# Mutations in a minibinder against a GCN5-related N-acetyltransferase

The binder covers an exposed β-strand edge, with the helices and loops around it, on a GCN5-related N-acetyltransferase from Burkholderiales. All structures and binding effects described here are computed, and none is measured in a laboratory.

Target sequence: MNDHISDNGAEGQPLFQPIARIDCHFAGERAAGFRRALNVDPPNPGWRRAWVALAGKDRVIGHADLRAHPAPYMVHRCLLGVGVHREWRRSGLGQRLLDVAIEWAKADPQMEWIDLQVIASNGAAVSLYERAGFTETGLVRDCFRVDGRQVDYLSMTLPVRRA

Starting binder, 81 residues: MKKEKIDNVTMEVVKDSKGKPMVKAKIKGTFVEDEESEKKAYKLLQKAIKALRKFAKKNKVKGPIVIESEGSGLFVLVVDD

Predicted structure:
């Protein structure tokens, strides 16, 4: 039923809709806020790094992002989101997006942990993260109610090392 | 030949953390925030992707092609179908 791999949407649900272009489909202030976050360098508050997967001429088929935790004193941790368009699932794209984001985090001198949250029933996403070495840290039962259905939200984490 | 430059784009063969070759590109330029400049940058990005595919083929690199822009946290992963 779900068309997307879950991402870290605790404060707002990122786009997992079909994405036809590299550009953001956010209206006004949300798009401007996203662009500003991309210009913030870690460990400064509000930073974001985003990977957009592009196929053919201009088809956006997935994305990954890393971003700052909103709380102070968490500069050594980041939040991960990954989304893959329905037509491109089982193509290895989720793994490729996850790999480039993890590689970036490993190269950052201050980043030590990657955190994520995922819909617990999303077996494909959970398996992807487990294969990458993420381990479960908690479950929030009935975290969302979507079309009258209770949705559990799983938290996972990955330690990253510096060379 | 591991490195080339075309216009505002530099293309380089580098190694990932596992030692495997990949293509990394940097787009030299200013960050743009308005919609019209973003559309122009997108067209230039498409041109760069064509050059990068040629560069990867020329250097027999089968790994990923990743594009980053100077001063921005936006990256593009170019995917072959």
């Amino acid at each position: 039923m779900n068309d997307h791999i879950s991402d870290n949407g605790a404060e707002g649900q990122p786009l997992f809709q079909p994405i036809a272009r590299i550009d953001c489909h956010f209206a006004g202030e949300r798009a401007a806020g996203f662009r500003r976050a991309l210009n913030v360098d870690p460990p400064n508050p509000g930073w974001r790094r985003a990977w957009v997967a592009l196929a053919g001429k201009d088809r956006v088929i997935g994305h990954a992002d890393l971003r700052a935790h909103p709380a102070p004193y968490m500069v050594h941790r980041c939040l991960l989101g990954v989304g893959v368009h329905r037509e491109w699932r089982r193509s290895g794209l989720g793994q490729r997006l996850l790999d480039v984001a993890i590689e970036w985090a490993k190269a950052d001198p201050q980043m030590e942990w990657i955190d994520l949250q995922v819909i617990a029933s999303n077996g494909a996403a959970v398996s992807l993260y487990e294969r990458a070495g993420f381990t479960e840290t908690g479950l929030v039962r009935d975290c969302f109610r979507v079309d009258g259905r209770q949705v559990d939200y799983l938290s996972m984490t990955l330690p990253v090392r510096r060379a | 030949m591991k490195k080339e430059k075309i216009d505002n784009v530099t293309m380089e063969v580098v190694k990932d953390s596992k030692g495997k070759p990949m293509v990394k590109a940097k787009i030299k330029g200013t960050f743009v925030e308005d919609e019209e400049s973003e559309k122009k940058a997108y067209k230039l990005l498409q041109k760069a992707i064509k050059a990068l595919r040629k560069f990867a083929k020329k250097n027999k690199v089968k790994g990923p092609i990743v594009i980053e822009s100077e001063g921005s946290g936006l990256f593009v992963l170019v995917v072959d179908d």

Binder residues 73 to 79 pair with the target strand through backbone hydrogen bonds to target A50, V52 and L54. Binder helix 1 lies against target R35, K57 and D58. All mutations are in the binder.

## Round 1: F31→K

Predicted binding after F31→K is far better than that of the starting design. The loop phenylalanine rests against target R35 and N39, whereas lysine keeps only N39. Neighbouring binder V32 gains contact with target F16 and R35 and a backbone hydrogen bond to N39, so removing the ring may let the loop settle. The mutation is carried forward.

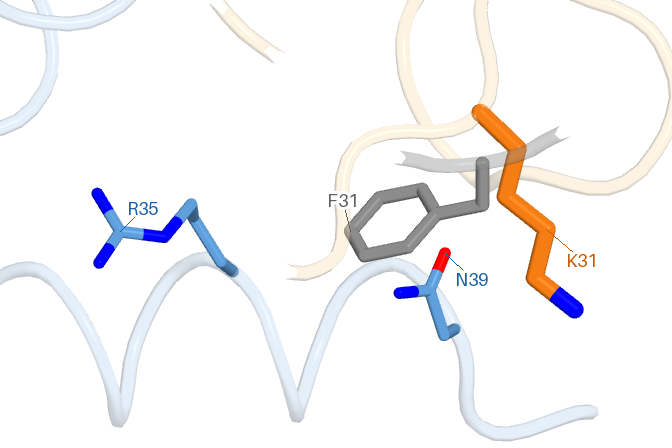
F31→K beside target R35 and N39, with the old side chain gray, the new one orange and target residues blue. In every panel, a dashed line is a polar contact in that particular model; the description keeps to bonds found in a majority of the models.

## Round 2: V9→T + V32→I + V66→Y

For V9→T + V32→I + V66→Y, predicted binding to the target is higher. In binder strand 4, V66 only grazes target V100, while the larger tyrosine lies against V100 and W51 and hydrogen-bonds to the latter. Binder I32 keeps the contacts with target R35 and N39 but loses F16, and position 9 makes no stable contact. The tyrosine is a plausible contributor, though its effect is not isolated. All three mutations are carried forward.

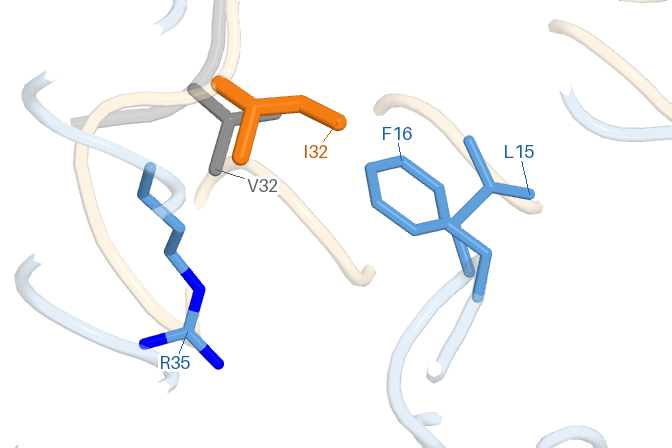
V32→I with target L15, F16 and R35.

## Round 3: E38→L

The computed consequence of E38→L is a loss in complex formation. The helix 1 glutamate forms a salt bridge with target R35, and leucine exchanges it for contact with target F26. That hydrophobic contact apparently does not repay the lost charge pair, and E38 stays.

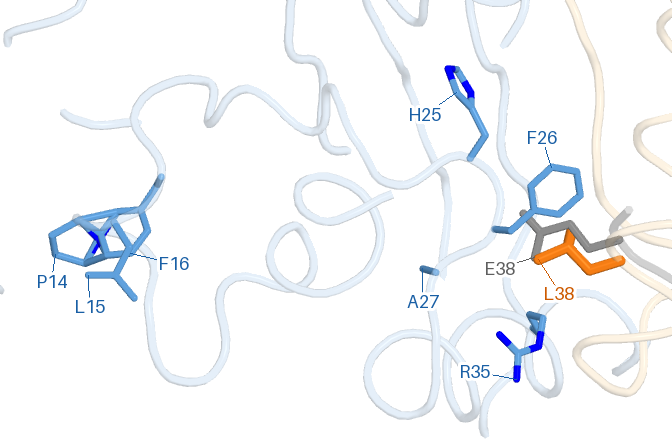
E38→L among target residues including F16, F26 and R35.

## Round 4: K31→L

Modelled binding after K31→L is worse than that of the best design so far. Lysine lies against target N39, which leucine hardly reaches. A long, flexible side chain with a polar tip probably suits this amide better than a branched hydrocarbon does.

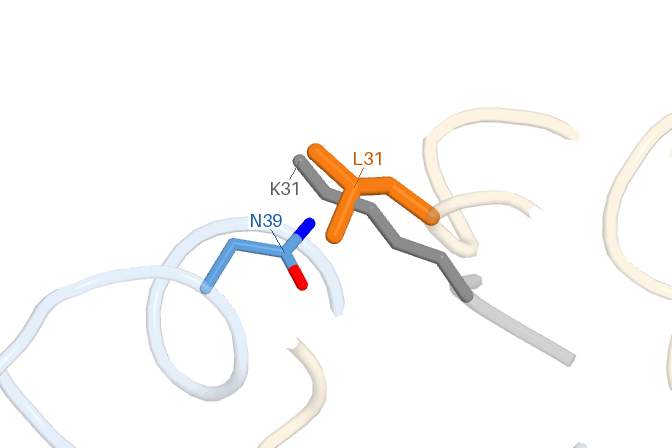
K31→L next to target N39.

## Round 5: G73→Y

For G73→Y, expected binding is far lower. The glycine, just before binder strand 5, makes backbone hydrogen bonds with target L38 and A50. Tyrosine adds side-chain contact with target L38 and R49 but loses the bond to L38, and binder K31 leaves target N39. The loop may need glycine's small size or backbone freedom.

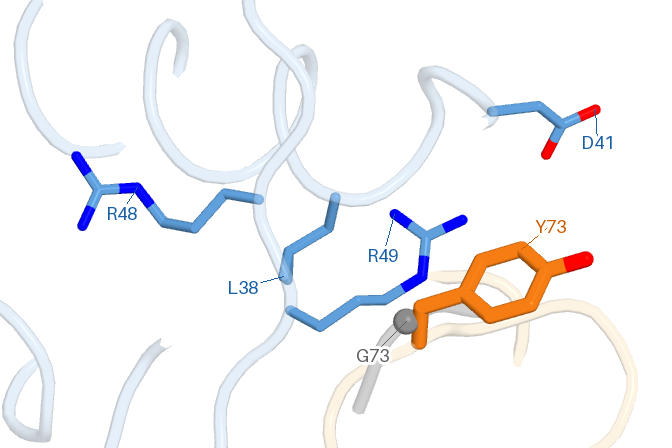
G73→Y with target L38, D41, R48 and R49.

## Round 6: S17→R + Y66→W

S17→R + Y66→W brings a large predicted loss in complex formation. Loop residue 17 trades contact with target E103 for a salt bridge to D99. Tryptophan at 66 still touches target W51 and V100 but lacks tyrosine's hydrogen bond to W51. The missing bond or the added bulk at either site could be responsible.

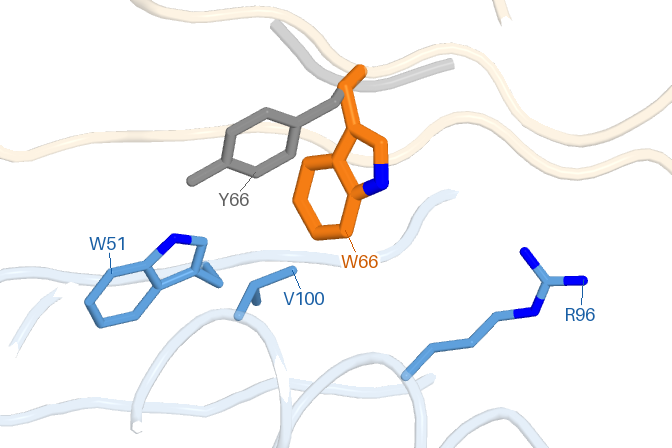
Y66→W with target W51, R96 and V100.

## Round 7: V78→Y

Predicted binding after V78→Y is on par with that of the best design so far. The strand 5 valine just brushes target L54, while tyrosine contacts L54 and G56 and hydrogen-bonds to the G56 backbone. Among other shifts, binder R53 and Y42 lose their hydrogen bonds to target G56 and D58, so gains and losses may cancel. V78 stays.

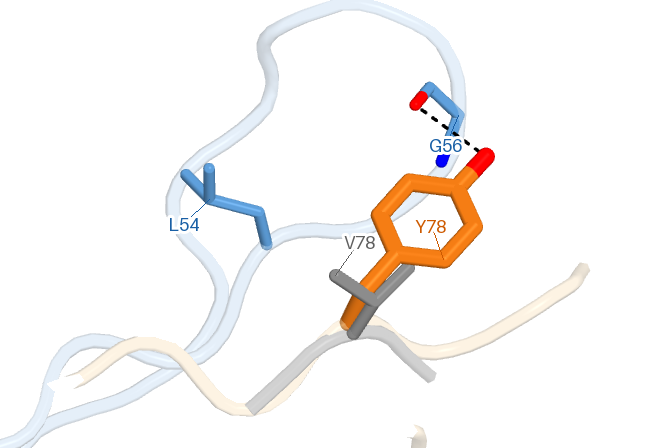
V78→Y beside target L54 and G56.

## Round 8: D34→K

For D34→K, computed binding is lower. The loop aspartate is in marginal contact with target R35, and lysine finds no stable partner. Binder K31 also loses contact with target N39. Replacing a negative charge with a positive one near the arginine is a likely cause.

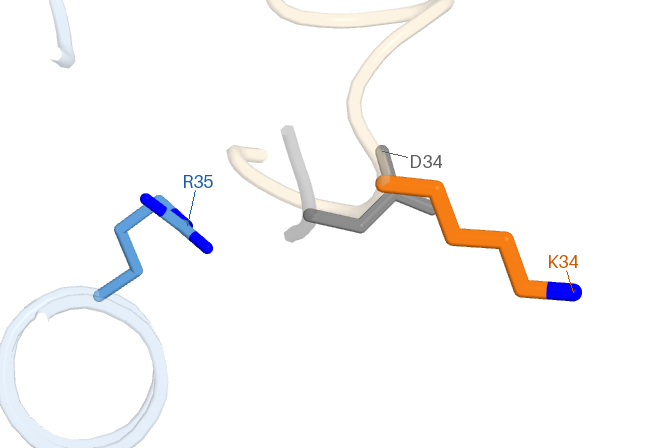
D34→K near target R35.

## Round 9: Y42→F

Y42→F makes essentially no difference to modelled complex formation. Removing the hydroxyl from this helix 1 residue removes its hydrogen bond to target D58, and the ring contacts target L15 instead. The bond appears dispensable, but the mutation is not carried forward.

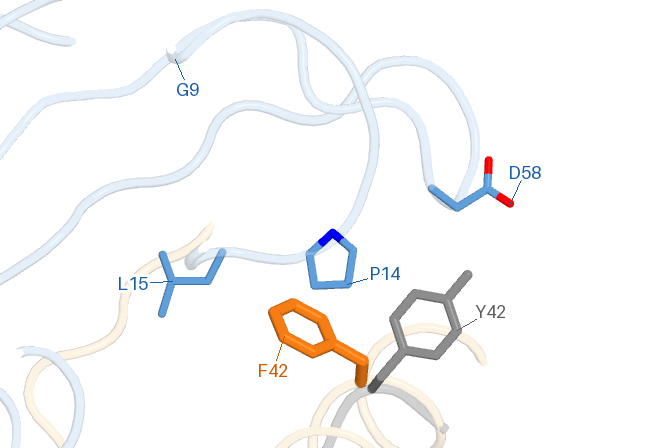
Y42→F with target G9, P14, L15 and D58.

## Round 10: E33→V + L77→P + D81→E

Expected binding after E33→V + L77→P + D81→E is far worse than that of the best design so far. In strand 5, L77 pairs with the backbone of target V52 and L54, and proline, which has no amide hydrogen, loses that pairing. Binder F75 also parts from target W104. Terminal residue 81 loses its hydrogen bond to target G56, while loop residue 33 remains peripheral. A disrupted strand is the likeliest explanation, although the proline is not tested alone.

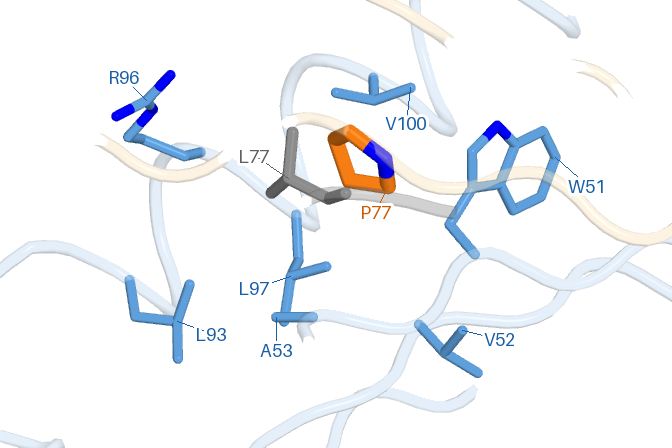
L77→P among target residues including W51, V52, A53 and L97.

## Round 11: K31→S + E35→W

For K31→S + E35→W, predicted binding is lower. The short serine gives up lysine's contact with target N39. In helix 1, tryptophan makes no stable contact and removes a negative charge at the fringe of target R35. Either change could account for the decline.

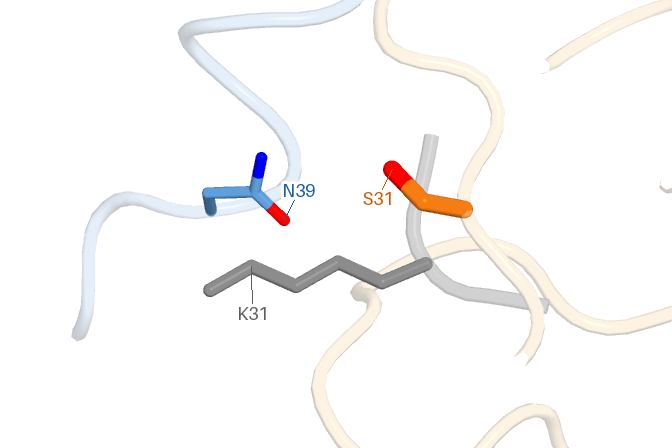
K31→S next to target N39.

## Round 12: Y42→H

Y42→H leaves computed complex formation about the same. Histidine only skims target D58 and lacks tyrosine's hydrogen bond to it, again suggesting that this bond contributes little. Y42 stays.

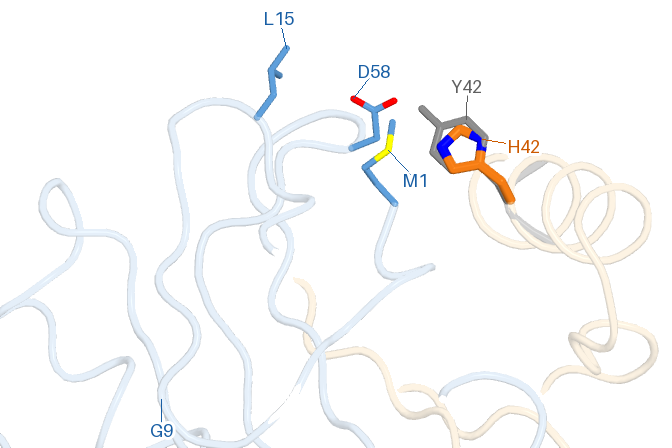
Y42→H with target M1, G9, L15 and D58.

## Round 13: E33→D + Y42→F

Modelled binding after E33→D + Y42→F is level with that of the best design so far. Aspartate at 33 hydrogen-bonds to target N39, which glutamate scarcely touches. Phenylalanine at 42 rests on target D58 without a hydrogen bond. Since Y42→F alone is neutral, the new bond seems to add little, and neither mutation is kept.

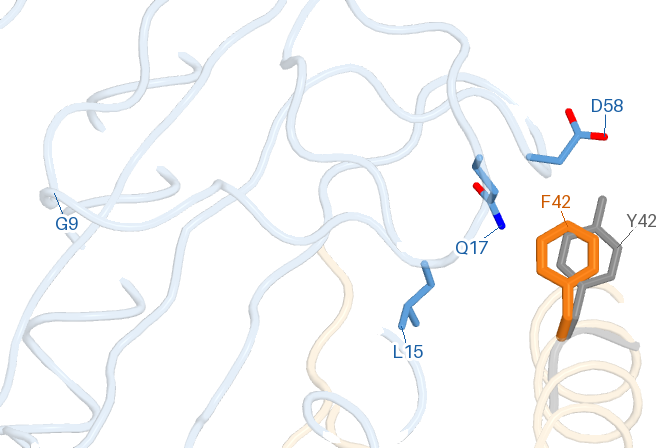
Y42→F with target G9, L15, Q17 and D58.

## Round 14: E38→D + S72→Y + D81→I

For E38→D + S72→Y + D81→I, expected binding holds steady. Aspartate at 38 preserves the salt bridge to target R35, consistent with charge mattering more than length there. Tyrosine at loop position 72 fills out serine's faint contact with target L38 and N39. However, binder I81 loses the hydrogen bond to target G56, and binder K31 and I32 lose packing on target N39 and R35. These effects may offset one another, and the set is not kept.

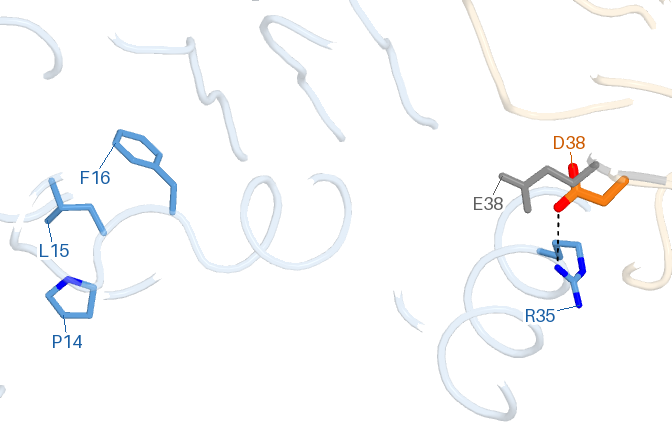
E38→D with target P14, L15, F16 and R35.

## Round 15: P64→D + S69→L

The predicted consequence of P64→D + S69→L is a gain in complex formation. Aspartate at loop position 64 keeps proline's contact with target R96 and adds a salt bridge. Position 69, in strand 4, has no stable target contact before or after. Elsewhere, binder K31 now hydrogen-bonds to target N39, while binder G73 and F75 lose contacts with target L38 and R49. The charge pair is a plausible cause, but an indirect effect of leucine cannot be excluded. Both mutations are kept.

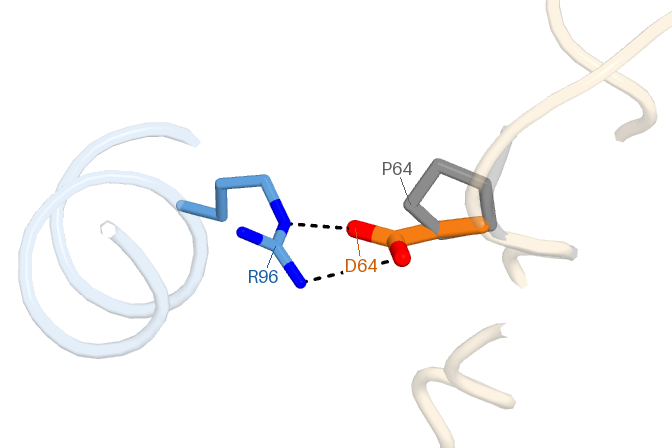
P64→D beside target R96.

## The final design and what the predictions favor

The best design overall carries V9→T + F31→K + V32→I + P64→D + V66→Y + S69→L and is predicted to bind far better than the start, with a confidently modelled interface.

Final sequence: MKKEKIDNTTMEVVKDSKGKPMVKAKIKGTKIEDEESEKKAYKLLQKAIKALRKFAKKNKVKGDIYIELEGSGLFVLVVDD

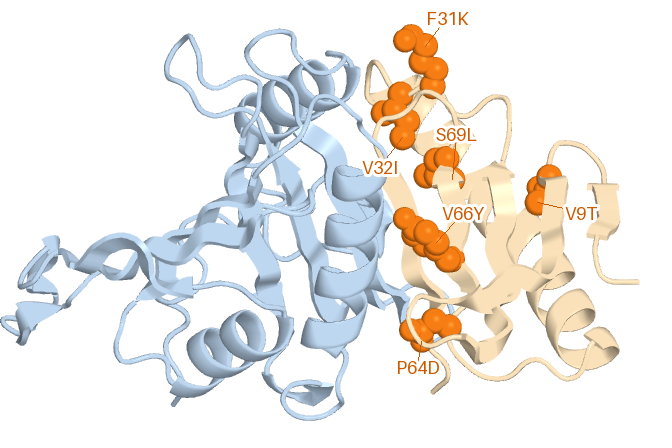
The whole final complex, with the target pale blue, the binder pale orange and side chains that differ from the start as orange spheres.

The predictions favor a binder that extends the target's sheet, with G73, F75, L77 and V79 pairing with the backbone of target A50, V52 and L54. Hydrophobic side chains line this strand, notably binder F75 against target W51 and W104. Alongside it, tyrosine at 66 offers a ring for target V100 and a hydrogen bond for W51.

Around this core, the favored side chains are largely polar: lysine at binder position 31 for target N39, an acid at 38 for target R35, and probably an acid at 64 for target R96. Binder position 42 tolerates other aromatic rings, and 78 accepts tyrosine without benefit.

The predictions disfavor phenylalanine or leucine at 31, a bulky residue at 73, and removing or reversing negative charge near target R35. Proline within the pairing strand and tryptophan at 66 also look best avoided, although that evidence comes only from combined mutations.